Mutations at the interface of a nanobody with a Ligilactobacillus cysteine desulfurase

The target is a protein annotated as a cysteine desulfurase from an unclassified Ligilactobacillus, and the sequence used may be only one domain of it. The binder is a nanobody (VHH) of 122 residues.

Target sequence: MAYEKQAQLKGDSRRFGLATTIKKYTLRDTGFIPTKAGRFQLDRKLNPDEADNRSVRLKITVNQDLTGFKMAVVTANEMQAVNIFKQPDKYATELEQLNFTLQELIDRGALAEC

Starting nanobody: EVQLQASGGGLVQAGGSLRLSCAASGSIHYIFYMAWYRQSPGKERELVAKSFTSVTILADSVKGRFTISNDAAKNTVDLQMNSLKPEDTAVYYCNAYVRRAGAPPGSTDSVWGQGTQVTVSS

Predicted structure:
């Protein structure tokens, strides 16, 4: 997957971009961890009460120069993208946590909704 | 404050329809979702419908009969109730999960409206 200026989660009608004011400290302050390749990765369980090996996760990776990113909700083993929007009854908790996390990232200046 | 104003309840015969409306007003930065709950005498309050930005959730007991819709520009959520049954009789409560204007990032609040009575006669 190439790094893009905008991203959309599988099944979500919304599109997101990196905030124009984004800085490396913004990423560290919002929970991104730098990788050895110089990228920044956020990895969050979307169900805090579920075991780590079963919870779907939000993954966001920002490239080194902060010009592009990737975003997905994935299975616990990270092998497949998951469309939590298609089964909202099953994923109600995950949808709440996703929206809370995305809005916090917007409010703290990491992401912007397009 | 954030206030929720609900309207549209009343008395209706079985098979009839009602539309409930709820408007959120006040110092709101963002609404994460709006929902309708109901409570019958002697029972626990239960979710009827929840409206997120992208999706909706309906309780199994109302699927095919009720729909929920929102108007983000007006901060409203409506519950269209069709094919009403006596067991739908309850006090219906509007709920919103919000971030208040001026609140720190990450803060959230759950706000409840006053209930509105829906009575379905046989």
């Amino acid at each position: 997957m190439a790094y893009e200026k905008q991203a959309q989660l599988k099944g979500d009608s919304r599109r997101f971009g990196l905030a124009t004011t984004i800085k490396k400290y913004t990423l560290r302050d919002t929970g991104f961890i730098p990788t050895k390749a110089g990228r920044f990765q956020l990895d969050r369980k979307l169900n805090p009460d579920e075991a780590d090996n079963r919870s779907v996760r939000l993954k966001i990776t920002v490239n080194q120069d902060l010009t592009g990113f990737k975003m997905a909700v994935v299975t616990a083993n990270e092998m497949q993208a998951v469309n939590i929007f298609k089964q909202p009854d099953k994923y109600a908790t995950e949808l709440e946590q996703l929206n809370f996390t995305l809005q916090e990232l917007i409010d703290r200046g990491a992401l912007a909704e397009c | 404050e954030v206030q929720l104003q609900a309207s549209g309840g009343g008395l209706v015969q079985a098979g009839g329809s009602l539309r409930l409306s709820c408007a959120a007003s006040g110092s709101i930065h963002y609404i994460f979702y709006m929902a309708w709950y109901r409570q019958s005498p002697g029972k626990e309050r239960e979710l009827v419908a929840k409206s997120f930005t992208s999706v909706t959730i309906l309780a199994d007991s109302v699927k095919g009969r009720f729909t929920i819709s929102n108007d983000a520009a007006k901060n409203t959520v409506d519950l269209q109730m069709n094919s009403l049954k006596p067991e739908d009789t309850a006090v219906y409560y509007c709920n919103a999960y919000v971030r208040r204007a001026g609140a720190p990032p990450g803060s959230t609040d759950s706000v409840w409206g006053q209930g509105t009575q829906v009575t379905v006669s046989s």

The site is largely helical. It runs from target F85 and the loop residues P88 and D89, through A92, L95, E96, N99 and F100, to Q103 and D107, mixing hydrophobic side chains with amides and acids. Residues are numbered sequentially along each chain, without an antibody numbering scheme.

All structures and binding changes described here come from a prediction model, and none is measured. Each step applies two mutations to the working design, the best nanobody so far, and is compared with it.

1. The interface after Y30H and T56N is predicted to be less stable. In the starting nanobody, Y30 of CDR1 rests against target Q103, while T56 of CDR2 only grazes target P88. Histidine offers a smaller ring, and asparagine replaces a branched side chain with an amide. The variant cannot be placed reliably on the target, so its contacts offer no explanation, and the starting design is kept.

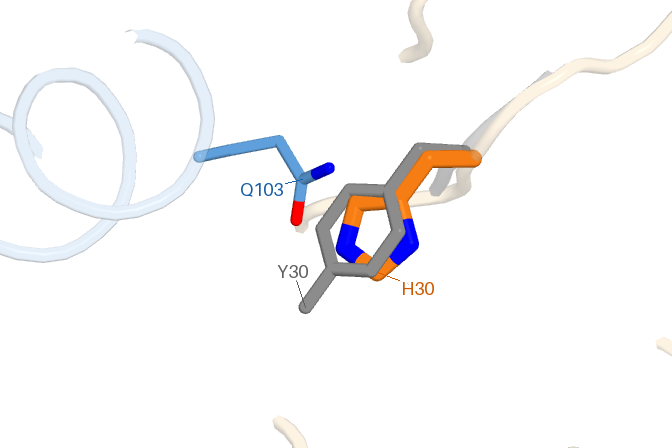
Y30H beside target Q103, with the variant laid onto the earlier design's pose, the old side chain gray, the new one orange and target residues blue. Throughout, dashed lines are the polar contacts of just the one model drawn; the text counts only contacts that most of the models share.

2. For the variant with Y30H and Y97V, predicted affinity improves greatly. H30 lies against target Q103, as the tyrosine did. In CDR3, Y97 has no steady contact, whereas V97 packs against target F100, suggesting that a compact hydrophobic group fits better beside this ring. Binder Y33 also gains a hydrogen bond to target E96, and binder P105 reaches target D107. Neither mutation is tested alone, and both enter the working design.

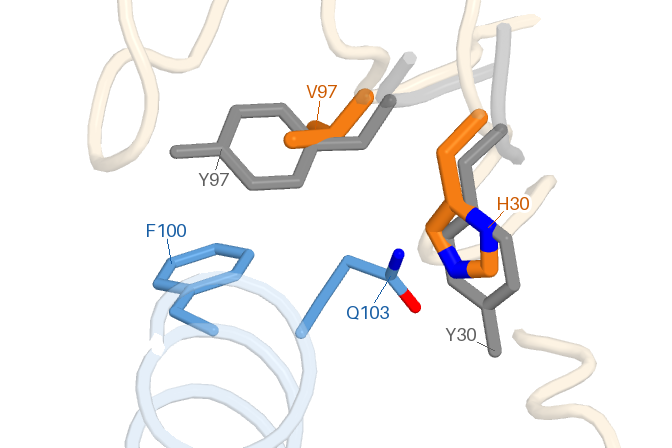
Y30H and Y97V with target F100 and Q103.

3. Together, F52W and V98Y are predicted to reduce affinity. The larger W52 in CDR2 covers the same target residues as phenylalanine, L95 and E96, and position 98 in CDR3 makes no steady contact in either form. Binder F32 loses its packing against target N99. The added bulk thus brings no new partner, and the pair is discarded.

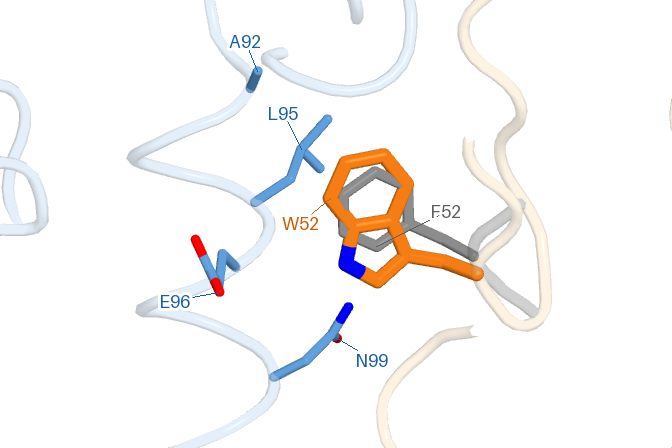
F52W with target A92, L95, E96 and N99.

4. With F52W and S110E, the model expects binding to fall sharply. W52 again meets target L95 and E96, and neither serine nor glutamate at CDR3 position 110 steadily touches the target. An added negative charge may be unwelcome near an acidic site, but the contacts do not explain the decline. The working design is unchanged.

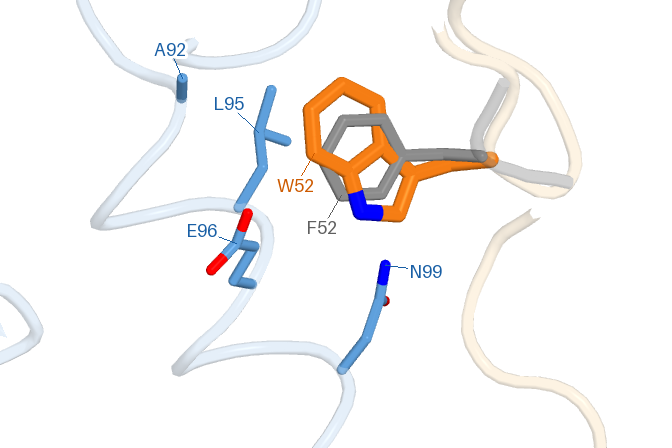
F52W against target A92, L95, E96 and N99.

5. The calculation for F52W and T53G suggests better binding. W52 now extends beyond target L95 and E96 to N99, although position 53 has no steady contact before or after. Binder F32 exchanges packing on target N99 for a backbone hydrogen bond to it, binder V55 gains target L95, and binder H29 largely withdraws from target D107. Since tryptophan fares poorly in steps 3 and 4, its value seems to depend on context, and glycine may give CDR2 the freedom to seat it. Both mutations are carried forward.

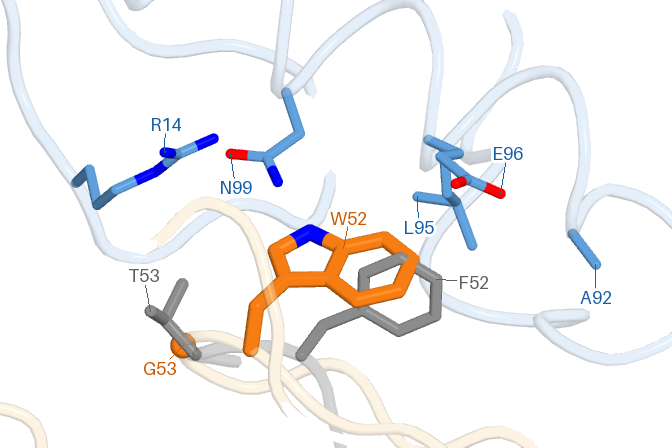
F52W and T53G with target R14, A92, L95, E96 and N99.

6. The binder bearing F32V and P105S is predicted to fall far short of the working design. F32 in CDR1 lies across target F100 and Q103, and P105 in CDR3 rests on target D107 and R108. Valine shortens the reach of the former, and serine removes the rigid ring of the latter. Either could loosen the fit, but no dependable pose emerges, and neither is kept.

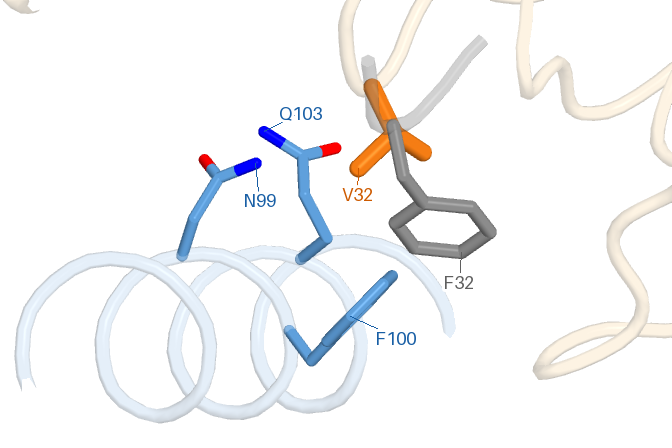
F32V with target N99, F100 and Q103.

7. After H29K and F32L, the modelled interface is much less stable. H29 only brushes target D107, and K29 finds no steady partner despite its complementary charge. L32 retains the backbone bond to target N99 and the contacts with F100 and Q103. Binder R99 adds packing on target D107, but binder V97 and T108 both lose target F100. The aromatic ring at 32 may help organize this cluster, and the pair is dropped.

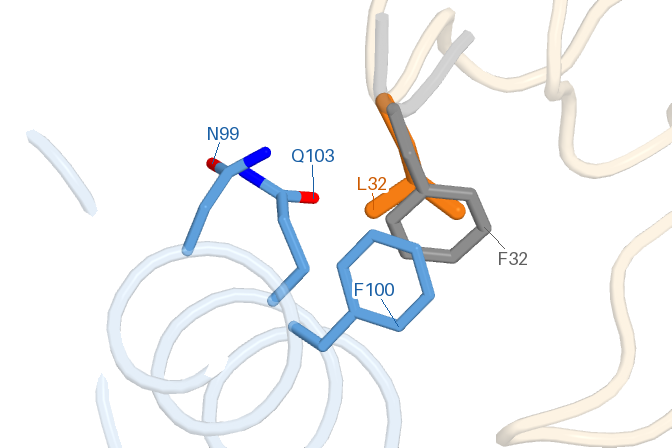
F32L with target N99, F100 and Q103.

8. For the variant with Y33R and K50F, computed affinity declines steeply. Both original residues engage target E96, Y33 of CDR1 through packing and K50 of CDR2 through a salt bridge. Phenylalanine cannot pair with a carboxylate, and although arginine could, the model finds no convincing arrangement of the complex. Loss of the lysine's bridge is a plausible cause, and the working design stands.

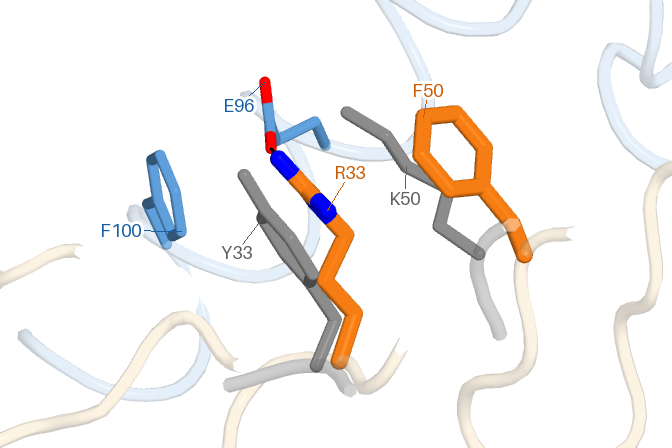
Y33R and K50F with target E96 and F100.

9. In the model, W52L with R99K is a roughly affinity-neutral change. L52 keeps target L95 but gives up E96 and N99, while K99 in CDR3 preserves the salt bridge to target D107. Binder H30 and F32 lose their hydrogen bonds to target Q103 and N99, and binder V55 moves from target L95 to P88. A hydrogen bond from binder H29 to target D107 and renewed packing of F32 on target N99 may compensate. The working design is retained.

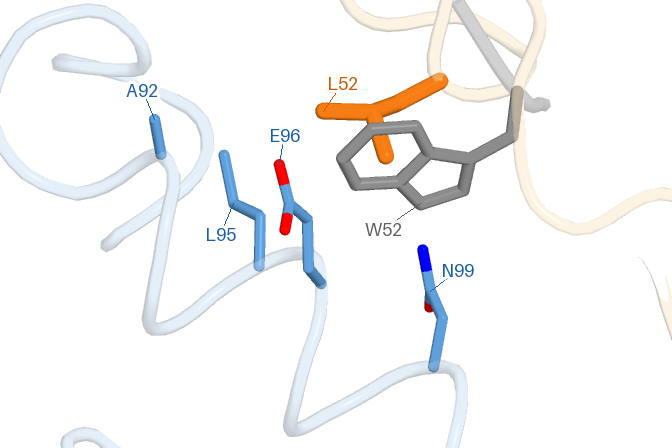
W52L with target A92, L95, E96 and N99.

10. For H29N and F32Q, the model expects a large fall in binding. N29 remains at the margin of target D107. Q32 keeps the hydrogen bond to target N99, which needs only the backbone, and still touches F100 and Q103, but binder T108 loses target F100. As with leucine, similar contacts may hide a poorer fit than a flat ring provides. The pair is set aside.

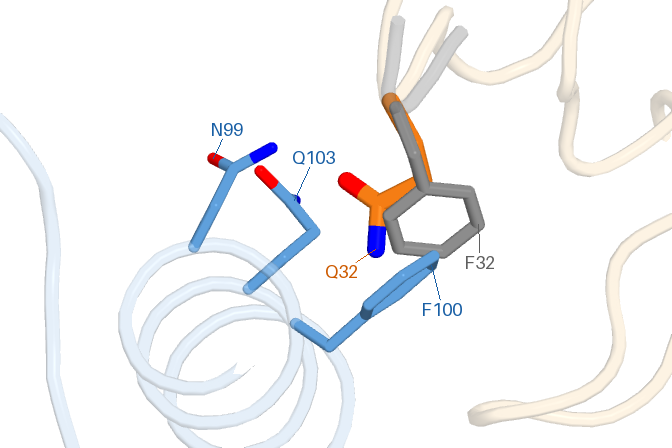
F32Q with target N99, F100 and Q103.

11. Modelling H29K and V97I suggests much poorer binding. H29 scarcely meets target D107, while V97 sits against target F100, where even one extra carbon might cause crowding. However, the variant has no trustworthy pose, and H29K also appears in the decline of step 7, so isoleucine cannot be singled out. Neither mutation is adopted.

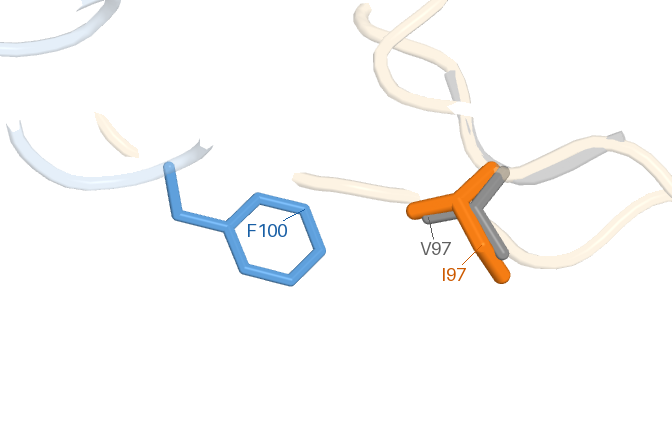
V97I beside target F100, with the variant laid onto the earlier design's pose.

12. The binder bearing L58Q and R99K underperforms the working design in the prediction. Position 58 in CDR2 only skims target D89 with either side chain, and K99 again bridges to target D107. Binder H29 bonds to target D107 and binder F32 packs against target N99, but binder W52 loses N99 and V55 loses target L95. As R99K is tolerated in step 9, L58Q may be unsettling CDR2. The pair is not kept.

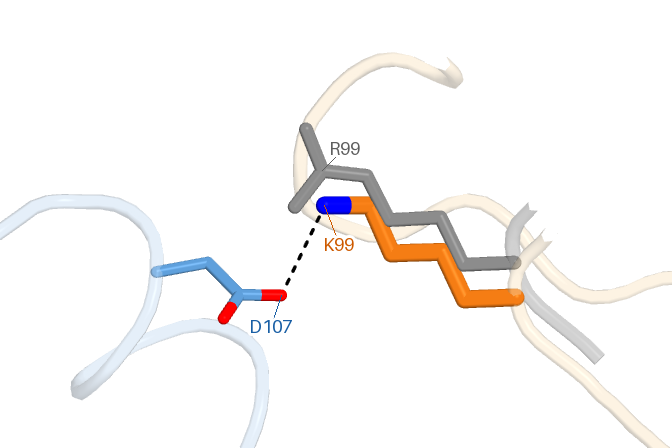
R99K with target D107.

13. The interface after S54F and V55F is expected to be far less stable. In CDR2, S54 lightly touches target F85, and V55 fits against target F85 and L95. Phenylalanine suits such hydrophobic partners chemically, but two adjacent rings may exceed the available space. The model cannot settle on a pose to confirm this, and both mutations are discarded.

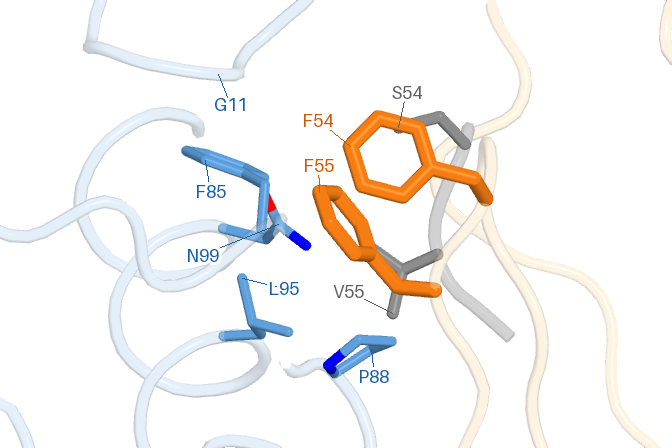
S54F and V55F with target G11, F85, P88, L95 and N99.

14. For the variant with V97Y and P105W, predicted affinity drops markedly. The restored Y97 touches target F100, and W105 meets target D107 and R108, as proline does. Binder H29 gains a hydrogen bond to target D107, but binder T108 loses target F100. The larger rings find no additional partners and may displace CDR3, so valine and proline remain.

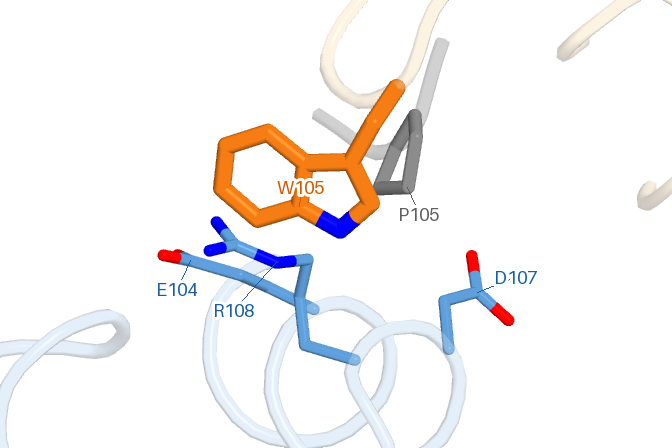
P105W with target E104, D107 and R108.

15. H30R with V97R is computed to be a strongly affinity-reducing change. H30 both packs against and hydrogen-bonds to target Q103, and V97 supplies a nonpolar contact with target F100. Long, charged arginines probably fit these close contacts badly, even with target acids nearby. No reliable complex is obtained, and the working design stays as it is.

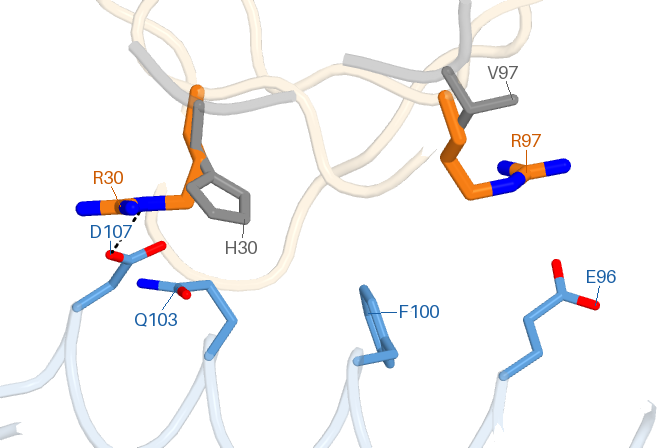
H30R and V97R with target E96, F100, Q103 and D107.

16. With H30Q and Y33K, binding is expected to fall substantially. In principle, glutamine could inherit the hydrogen bond from H30 to target Q103, and lysine could pair with target E96, against which Y33 rests. Both, however, replace a ring with a flexible chain, which may cost packing. The placement of the variant is too uncertain to tell, and it is dropped.

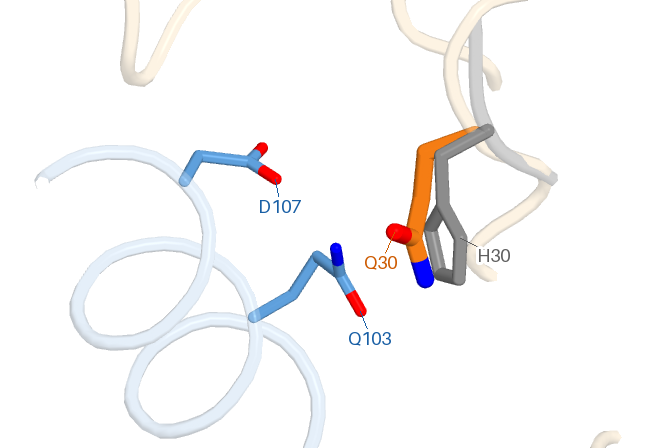
H30Q near target Q103 and D107, with the variant laid onto the earlier design's pose.

17. The calculation for Y33R and P105S suggests poorer binding. R33 replaces the tyrosine's packing with a salt bridge to target E96, while S105 keeps target R108 but loses D107. Binder H29 bonds to target D107, and binder T108 leaves target F100. The new polar contacts apparently do not repay the lost packing, and the pair is not adopted. Because both mutations appear here with a milder decline, F32V and K50F become likelier causes of the large losses in steps 6 and 8.

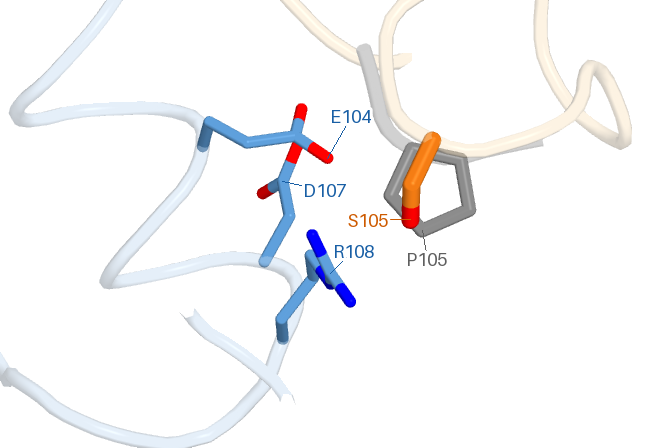
P105S with target E104, D107 and R108.

The best design overall is that of step 5, carrying Y30H, F52W, T53G and Y97V. Its interface is modelled with confidence, and its predicted binding is far better than that of the starting nanobody.

Final nanobody: EVQLQASGGGLVQAGGSLRLSCAASGSIHHIFYMAWYRQSPGKERELVAKSWGSVTILADSVKGRFTISNDAAKNTVDLQMNSLKPEDTAVYYCNAVVRRAGAPPGSTDSVWGQGTQVTVSS

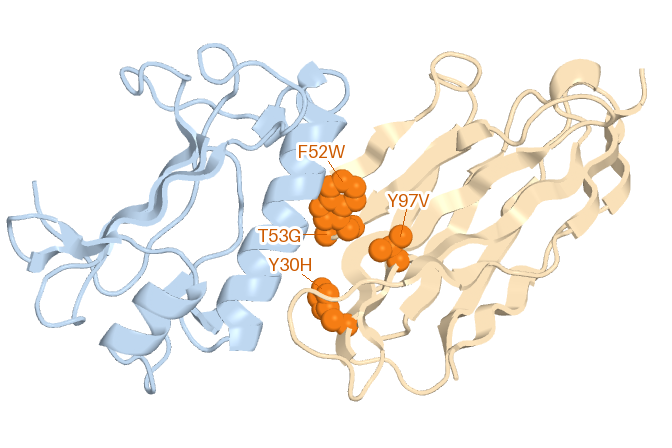
The whole final complex, with the target pale blue, the binder pale orange and the side chains that differ from the start as orange spheres.

The predictions favor close packing around target F100, supplied by an aromatic residue at binder position 32, a compact valine at 97 and T108. Beside this cluster, binder H30 and the backbone of F32 hydrogen-bond to target Q103 and N99, the ring of Y33 rests on target E96, and P105 covers target D107 and R108. In CDR2, they favor modest hydrophobic residues, V55 and I57, against target F85, L95, P88 and A92, and tryptophan at 52 when glycine follows it, although leucine is tolerated there alongside R99K. The target acids E96, D89 and D107 are met by positive charges at binder K50, framework K63 and position 99, where either arginine or lysine forms the bridge.

Because mutations come in pairs, individual assignments remain inferences. The predictions nevertheless argue against replacing the rings at binder positions 30, 32 and 33, removing the charge at 50, enlarging 54 and 55 together, or enlarging 97. They also discourage trading packing for an extra polar bond, since every variant that pulls binder T108 away from target F100 is expected to bind more weakly.